The target is a DUF1840 domain-containing protein from Alcaligenaceae.

Target sequence: MLVVFHSKAAAEVLMFKEHALPILKAAGKPYTDSMPDRGVITRDQLAQAIAGIENAISANPDSAIPFDNDQNDSKEHPVSQAVSFRRRAWPLLAMLKLSRDEDADVLWEPAPTTW

Starting antibody Fv, numbered sequentially along each chain: VH: EVQLVQSGAEVKKPGASVKVSCKASGYTFAIYFMYWVRQAPGQGLEWIGEIFPYKDHTNFNEKFKSRATLTVDTSTSTAYLELSSLRSEDTAVYYCARLDYVSYWGQGTLVTVSS VL: DIQMTQSPSSLSASVGDRVTITCKASQNINKYLAWFQQKPGKAPKGLIYSASYLESGVPSRFSGSGSGTDFTLTISSLQPEDFATYYCQQDYGISITFGQGTKVEIK

A model of the two together, with the target as the first chain:
Amino acid sequence: MLVVFHSKAAAEVLMFKEHALPILKAAGKPYTDSMPDRGVITRDQLAQAIAGIENAISANPDSAIPFDNDQNDSKEHPVSQAVSFRRRAWPLLAMLKLSRDEDADVLWEPAPTTW
Amino acid sequence: EVQLVQSGAEVKKPGASVKVSCKASGYTFAIYFMYWVRQAPGQGLEWIGEIFPYKDHTNFNEKFKSRATLTVDTSTSTAYLELSSLRSEDTAVYYCARLDYVSYWGQGTLVTVSS
Amino acid sequence: DIQMTQSPSSLSASVGDRVTITCKASQNINKYLAWFQQKPGKAPKGLIYSASYLESGVPSRFSGSGSGTDFTLTISSLQPEDFATYYCQQDYGISITFGQGTKVEIK
Repeated sequence: MLVVFHSKAAAEVLMFKEHALPILKAAGKPYTDSMPDRGVITRDQLAQAIAGIENAISANPDSAIPFDNDQNDSKEHPVSQAVSFRRRAWPLLAMLKLSRDEDADVLWEPAPTTW
Repeated sequence: EVQLVQSGAEVKKPGASVKVSCKASGYTFAIYFMYWVRQAPGQGLEWIGEIFPYKDHTNFNEKFKSRATLTVDTSTSTAYLELSSLRSEDTAVYYCARLDYVSYWGQGTLVTVSS
Repeated sequence: DIQMTQSPSSLSASVGDRVTITCKASQNINKYLAWFQQKPGKAPKGLIYSASYLESGVPSRFSGSGSGTDFTLTISSLQPEDFATYYCQQDYGISITFGQGTKVEIK
């Protein structure tokens, strides 16, 4: 399922829930195996969320997403997992930083089934 | 609408350098990866590298790492590829692209390297 | 690097045919696979993201499937405008790599 992140400080960021979940966990959300279809990172939570995501990246600069990932029954290369996480995390992290600078909330919801 | 508009065709001699520009519009330039891909005549697609404008972070195909430079100017929403020490086998169409849940490609820039 | 191998290298088909193109990764890439269409003299156009997500504006006759190492692009009813070369691409690894391409010719 594809979700869209909104902020008045930046254009939309779209992401599959399975990619967003580990990022939101690093941001301090209490999620385990799933995340809600809708949610918010309030302006008061942005500093903690940013620090959490940055800590996850810097603690293991080339490491895989922390998991027991139930969609991955094979041995994936740890460096490849870290790169794939970073490619998804950085757009959202940048949105959070721009939102902090503008004192704005970040919200997410199901992406439109459009085109 | 999202658009990527590249600079015009170039003719270069072996040993020279080329700098291709890619001007982005219709989205928040800083928070999306920009990818550079080339295609030699009659050949497939070859990834050169990627840049994340907000952090000025780059990652390169090892083949190009010593000769390629990726830069951005966020004030003009423009990405640049510079390729040095040109050889005849560098003759190709060079593309910028934003590759995500929806992909956008520049129109391509033909670089011809001949003596 | 992760090698991407497409099959077939080329095919000929008639309007209305069901066309299947396969892409094989040299290692597990989960679902980090995209499909692109390219017509002669044009930039590539995205079709499928994350193995099976149809990009906005892409006709519903296109579909993608697979996970791990084996992936498939299907065109359920080939149209005249589908004459093109199709590429798979992975972004799982440190280096992004493309398949060699599959040329689809319409009789």

All structures here are predicted, and effects on binding are computed from them rather than measured.

The first step is VL S56Y, at a CDR-L2 serine with no stable contact to the target. Carrying S56Y, the modelled complex appears as stable as the running best, here the starting design, which stays. The tyrosine lies against the target's Thr114 and Trp115, and VL Ile94 picks up target Val83, but VL Tyr92 loses its hydrogen bond to target Glu76. These changes may simply cancel.

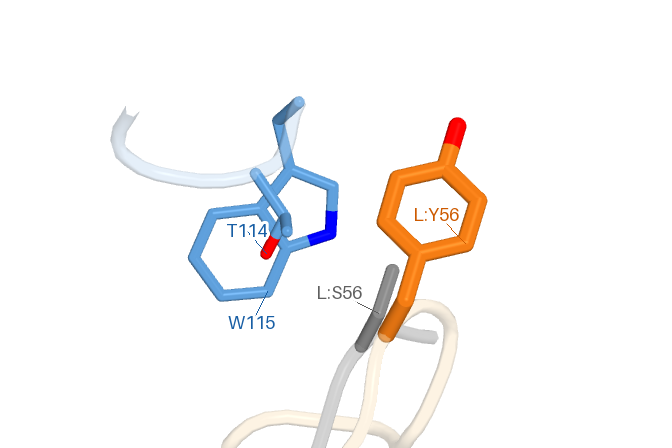
VL S56Y beside target Thr114 and Trp115, with the old side chain in gray, the new one in orange and target residues in blue. Only one of the repeated predictions is pictured each time, with dashes for its possible hydrogen bonds; some don't hold up in repeat predictions, and the text doesn't count them.

Next is VH Y35E, in CDR-H1, where the tyrosine just grazes the target's Arg87. Predicted binding deteriorates, and the substitution is dropped. A glutamate near an arginine suggests a salt bridge, but the complex cannot be modelled with confidence. Perhaps the ring supports the surrounding loops, or a second acid is unwelcome where VH Glu50 already pairs with that arginine.

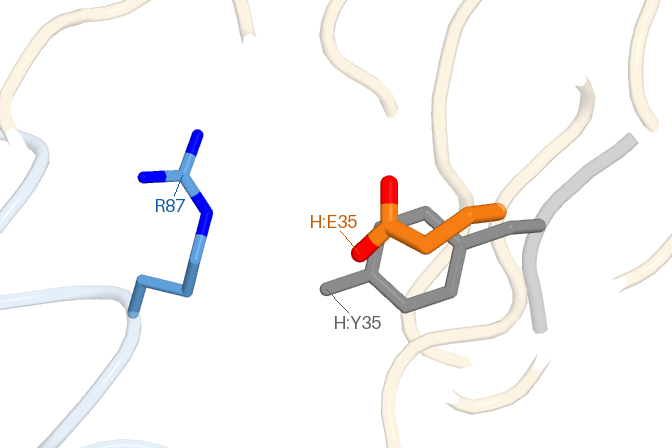
VH Y35E with target Arg87.

VL S56D returns to the CDR-L2 serine that lacks a firm contact. This variant is predicted to perform on par with the running best and is not kept. The aspartate touches target Thr114 and VL Ile94 again reaches target Val83, while VH Thr28 stops packing against target Ala11. Since neither a ring nor an acid changes the result, position 56 looks peripheral.

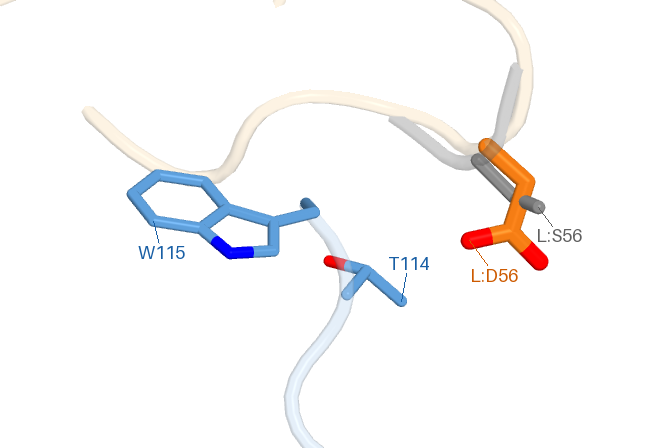
VL S56D near target Thr114 and Trp115.

VH I31V shortens a CDR-H1 isoleucine that rests on the target's helical Ala94. The model expects binding to fall, so isoleucine stays. No reliable pose emerges for the variant, but a plausible reading is that valine, one carbon smaller, fills this nonpolar spot less well.

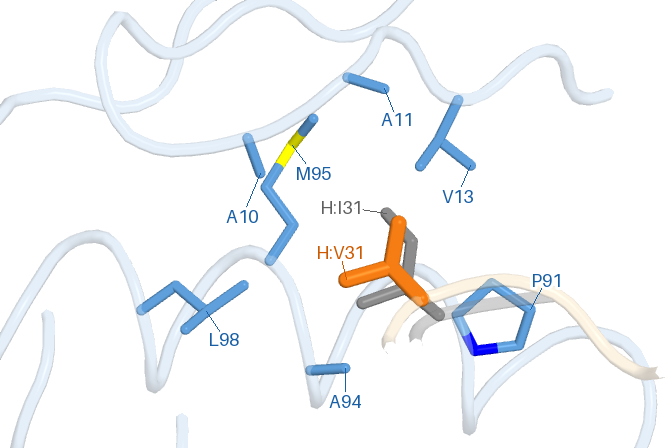
VH I31V among target Ala10, Ala11, Val13, Pro91, Ala94, Met95 and Leu98.

VH F52L replaces a CDR-H2 phenylalanine that covers Trp90, Pro91 and Ala94 on the same target helix. With leucine there, the predicted complex appears far less stable than the running best, which is retained. The pose is too uncertain to read contacts from. Tryptophan and proline both make good partners for an aromatic face, which leucine cannot offer.

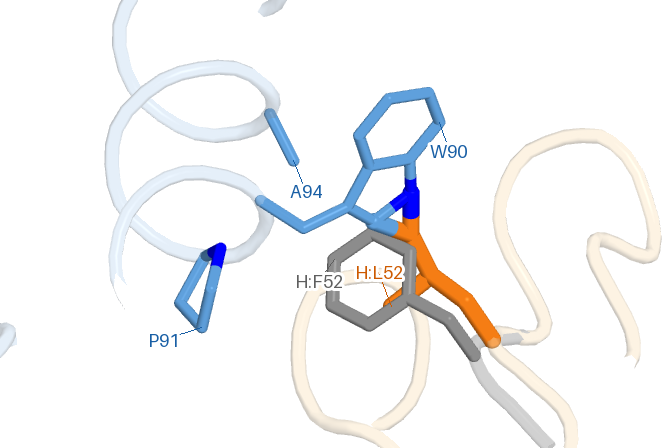
VH F52L with target Trp90, Pro91 and Ala94.

Two residues along, VH Y54F removes the hydroxyl from a ring lying against the target's Ala94, Lys97 and Leu98. Predicted binding improves, and this becomes the running best. Phenylalanine keeps the same three partners, so the contacts alone do not explain the gain. The patch is largely nonpolar, counting the lysine's aliphatic stem, and the hydroxyl may have been shedding water without finding a hydrogen bond in return.

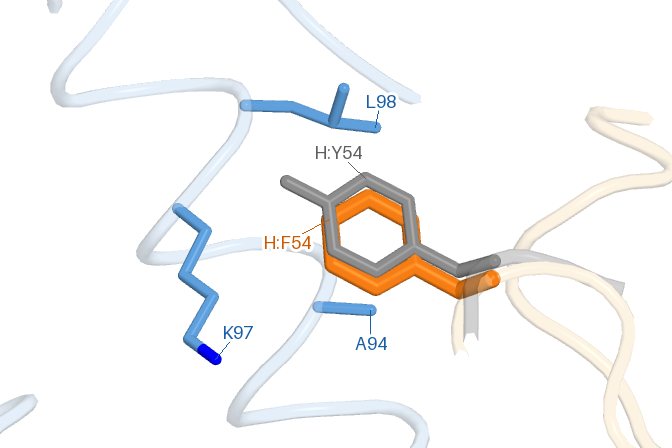
VH Y54F against target Ala94, Lys97 and Leu98.

VH V102I enlarges a CDR-H3 valine that only brushes the target's Leu14. The variant performs on par with the running best in the prediction and is set aside. Isoleucine brushes target Trp115 instead, apparently trading one marginal contact for another.

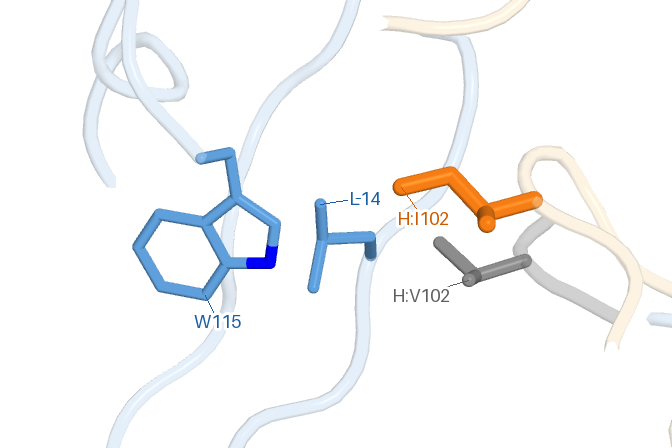
VH V102I near target Leu14 and Trp115.

VH F52I again replaces the ring over the target's Trp90, Pro91 and Ala94. The model expects binding to fall steeply, and phenylalanine stays. As with leucine, there is no trustworthy pose. Two differently branched aliphatic residues have now fared alike, which suggests that the site needs the ring's size and flatness as well as its hydrophobicity.

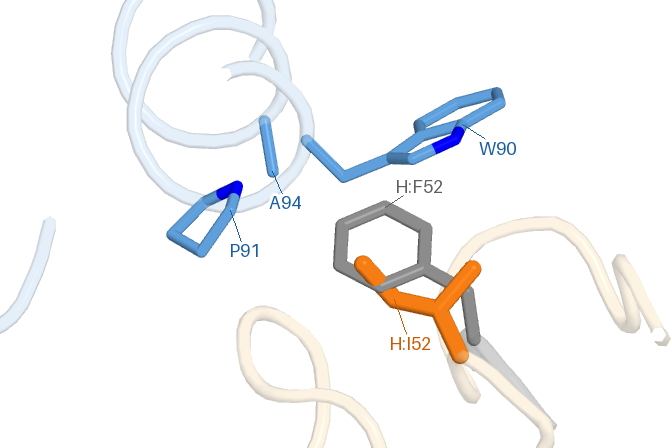
VH F52I with target Trp90, Pro91 and Ala94.

VH Y32F takes the hydroxyl off a CDR-H1 tyrosine that hydrogen-bonds to the backbone of the target's Glu12. Carrying Y32F, the modelled complex appears as stable as the running best, which is unchanged. Phenylalanine makes only glancing contact with target Ala11, Glu12 and Val13. The lost bond seems to have been worth little, perhaps because water can satisfy the backbone equally well.

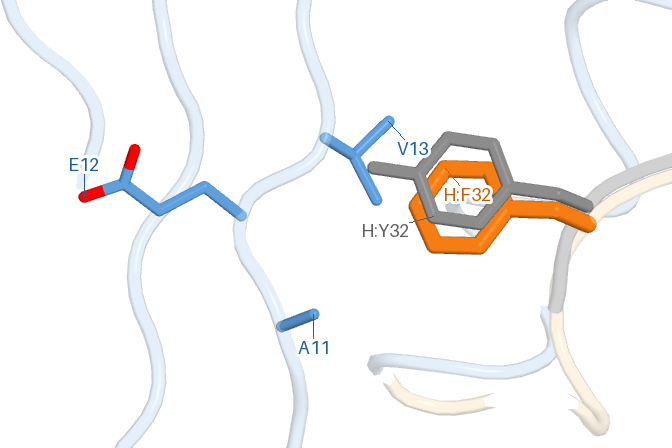
VH Y32F beside target Ala11, Glu12 and Val13.

VH F33M changes the neighbouring phenylalanine, which packs against the target's Arg87 and Trp90. Predicted binding deteriorates sharply, and the substitution is discarded. Methionine still reaches the tryptophan but loses the arginine. An aromatic ring can lie against a guanidinium group in a cation–π interaction, and a flexible thioether is probably a poor stand-in.

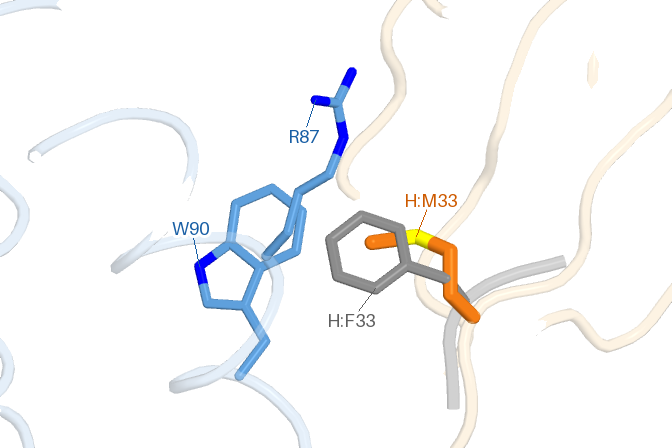
VH F33M with target Arg87 and Trp90.

VH H57Y alters another CDR-H2 residue touching the target's Trp90. The variant is predicted to perform better than the running best and takes its place. Tyrosine packs against the same tryptophan, and VH Lys55 no longer sits close to target Lys97. The larger ring may cover the indole better, and easing the repulsion between two positive charges could also help.

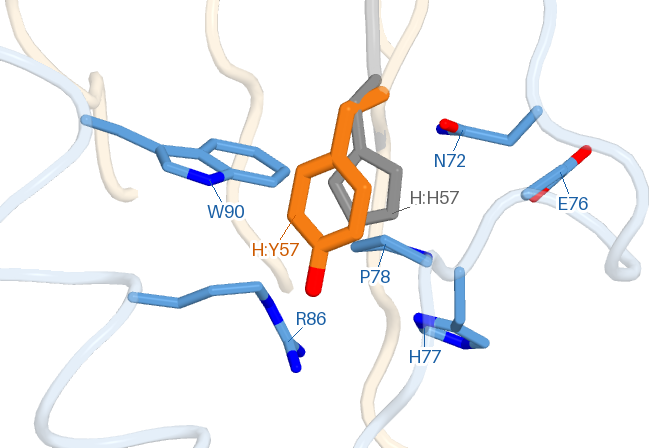
VH H57Y, with the old binder laid onto the new pose, near target Asn72, Glu76, His77, Pro78, Arg86 and Trp90.

VH V102I is now tried on this updated design, where the valine still makes only slight contact with the target's Leu14. The model expects binding to hold, so valine remains. This time isoleucine packs against both target Leu14 and Trp115, but the added contact evidently counts for little.

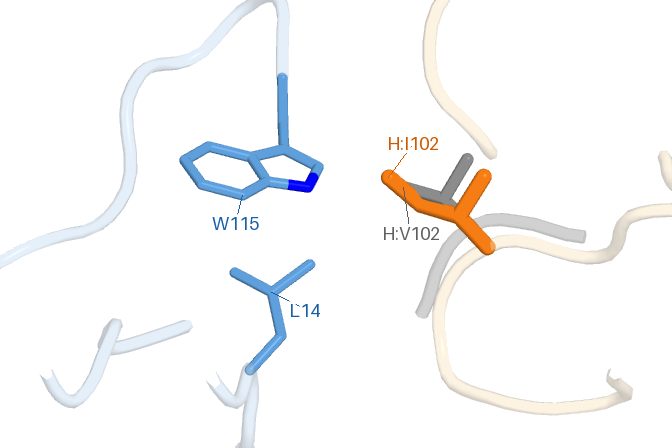
VH V102I in the updated design, with target Leu14 and Trp115.

The next step combines VH Y32H/VL Y92G. The VH tyrosine hydrogen-bonds to the target's Glu12 backbone, while the VL tyrosine, in CDR-L3, by now only skims target Val83, Ser84 and Arg87. With both substitutions, the predicted complex appears more stable than the running best, and the pair is carried forward. The histidine lightly touches target Glu12 and Val13, the glycine lightly touches target Ser80, Ser84 and Arg87, and VH Tyr57 gains packing against target Arg86. Smaller residues may let the Fv settle differently against the helix, but neither substitution is tested alone, so the credit cannot be divided.

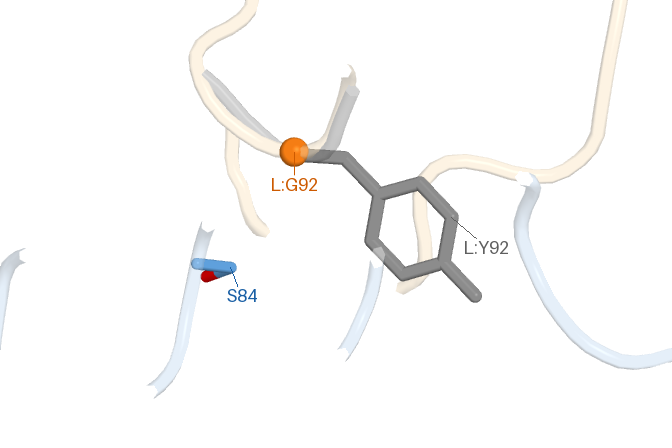
VL Y92G near target Ser84, with the old binder laid onto the new pose.

VL Y32E replaces a CDR-L1 tyrosine that leans on the target's Ser84 and Arg88. Predicted binding improves, making this the running best. The glutamate forms a salt bridge with Arg88, and that charge pairing probably outweighs the loss of both the ring's packing and the contact between VH Tyr57 and target Arg86.

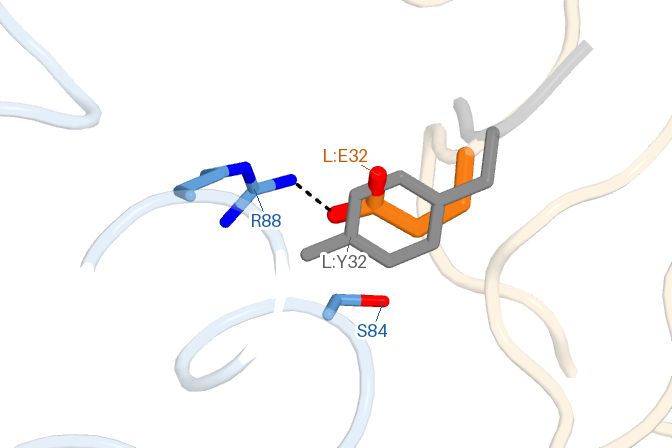
VL Y32E with target Ser84 and Arg88.

VL Q27T shortens a CDR-L1 glutamine that packs against and hydrogen-bonds to the target's His77. The variant is predicted to perform on par with the running best, and glutamine is kept. Threonine makes no lasting contact with the target, so the interaction with this loop looks dispensable.

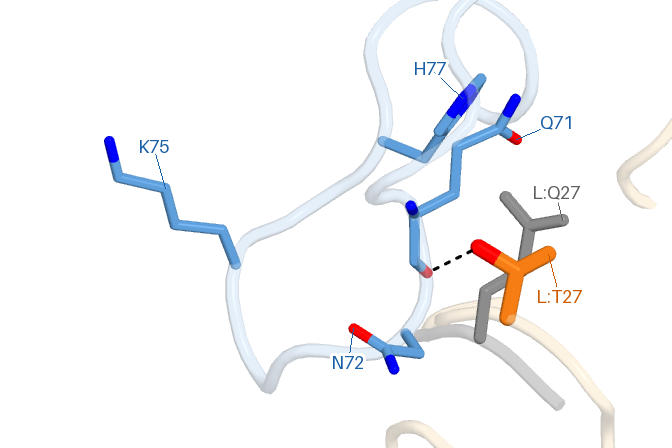
VL Q27T near target Gln71, Asn72, Lys75 and His77.

The best design overall carries VH Y32H/Y54F/H57Y and VL Y32E/Y92G. It is predicted to bind far better than the starting Fv, and its interface is modelled with confidence.

Final design: VH: EVQLVQSGAEVKKPGASVKVSCKASGYTFAIHFMYWVRQAPGQGLEWIGEIFPFKDYTNFNEKFKSRATLTVDTSTSTAYLELSSLRSEDTAVYYCARLDYVSYWGQGTLVTVSS VL: DIQMTQSPSSLSASVGDRVTITCKASQNINKELAWFQQKPGKAPKGLIYSASYLESGVPSRFSGSGSGTDFTLTISSLQPEDFATYYCQQDGGISITFGQGTKVEIK

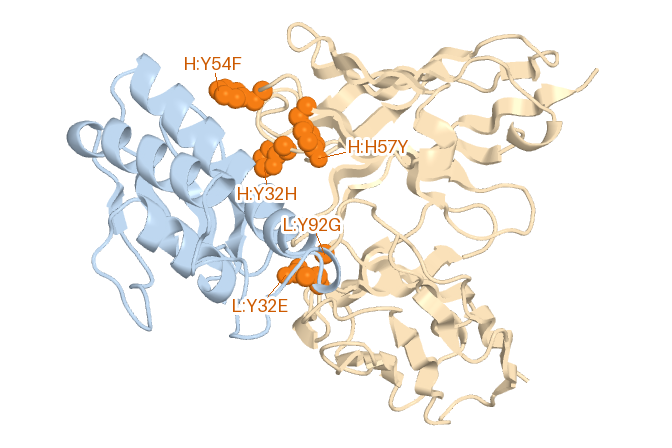
The whole final complex, with the target in pale blue, the binder in pale orange and side chains that differ from the start as orange spheres.

The predictions favor a binder that covers the target's helical surface from Trp90 to Leu98 with rings: phenylalanine at VH 33, 52 and 54, and tyrosine at VH 57, with isoleucine at VH 31 against Ala94 and Met95. They also favor pairing the two adjacent target arginines with acids, Arg87 with VH Glu50 and Arg88 with VL Glu32. Arg87 is further held by VH Phe33, VL Ile96 and the backbone of VL 91, 93 and 94. Histidine at VH 32, which hydrogen-bonds to the target's Glu12 backbone in the final model, and glycine at VL 92 are supported only as a pair. VH Tyr101 spreads over target Leu2, Leu14, Met15, Phe16 and His19, although no step tests it.

The models argue against replacing the rings at VH 33 and 52 with non-aromatic side chains, trimming VH Ile31, or putting glutamate at VH 35, despite the nearby arginine. Contacts made by VL 27, VL 56 and VH 102, toward the target's His77 and its C-terminal tail, make little predicted difference.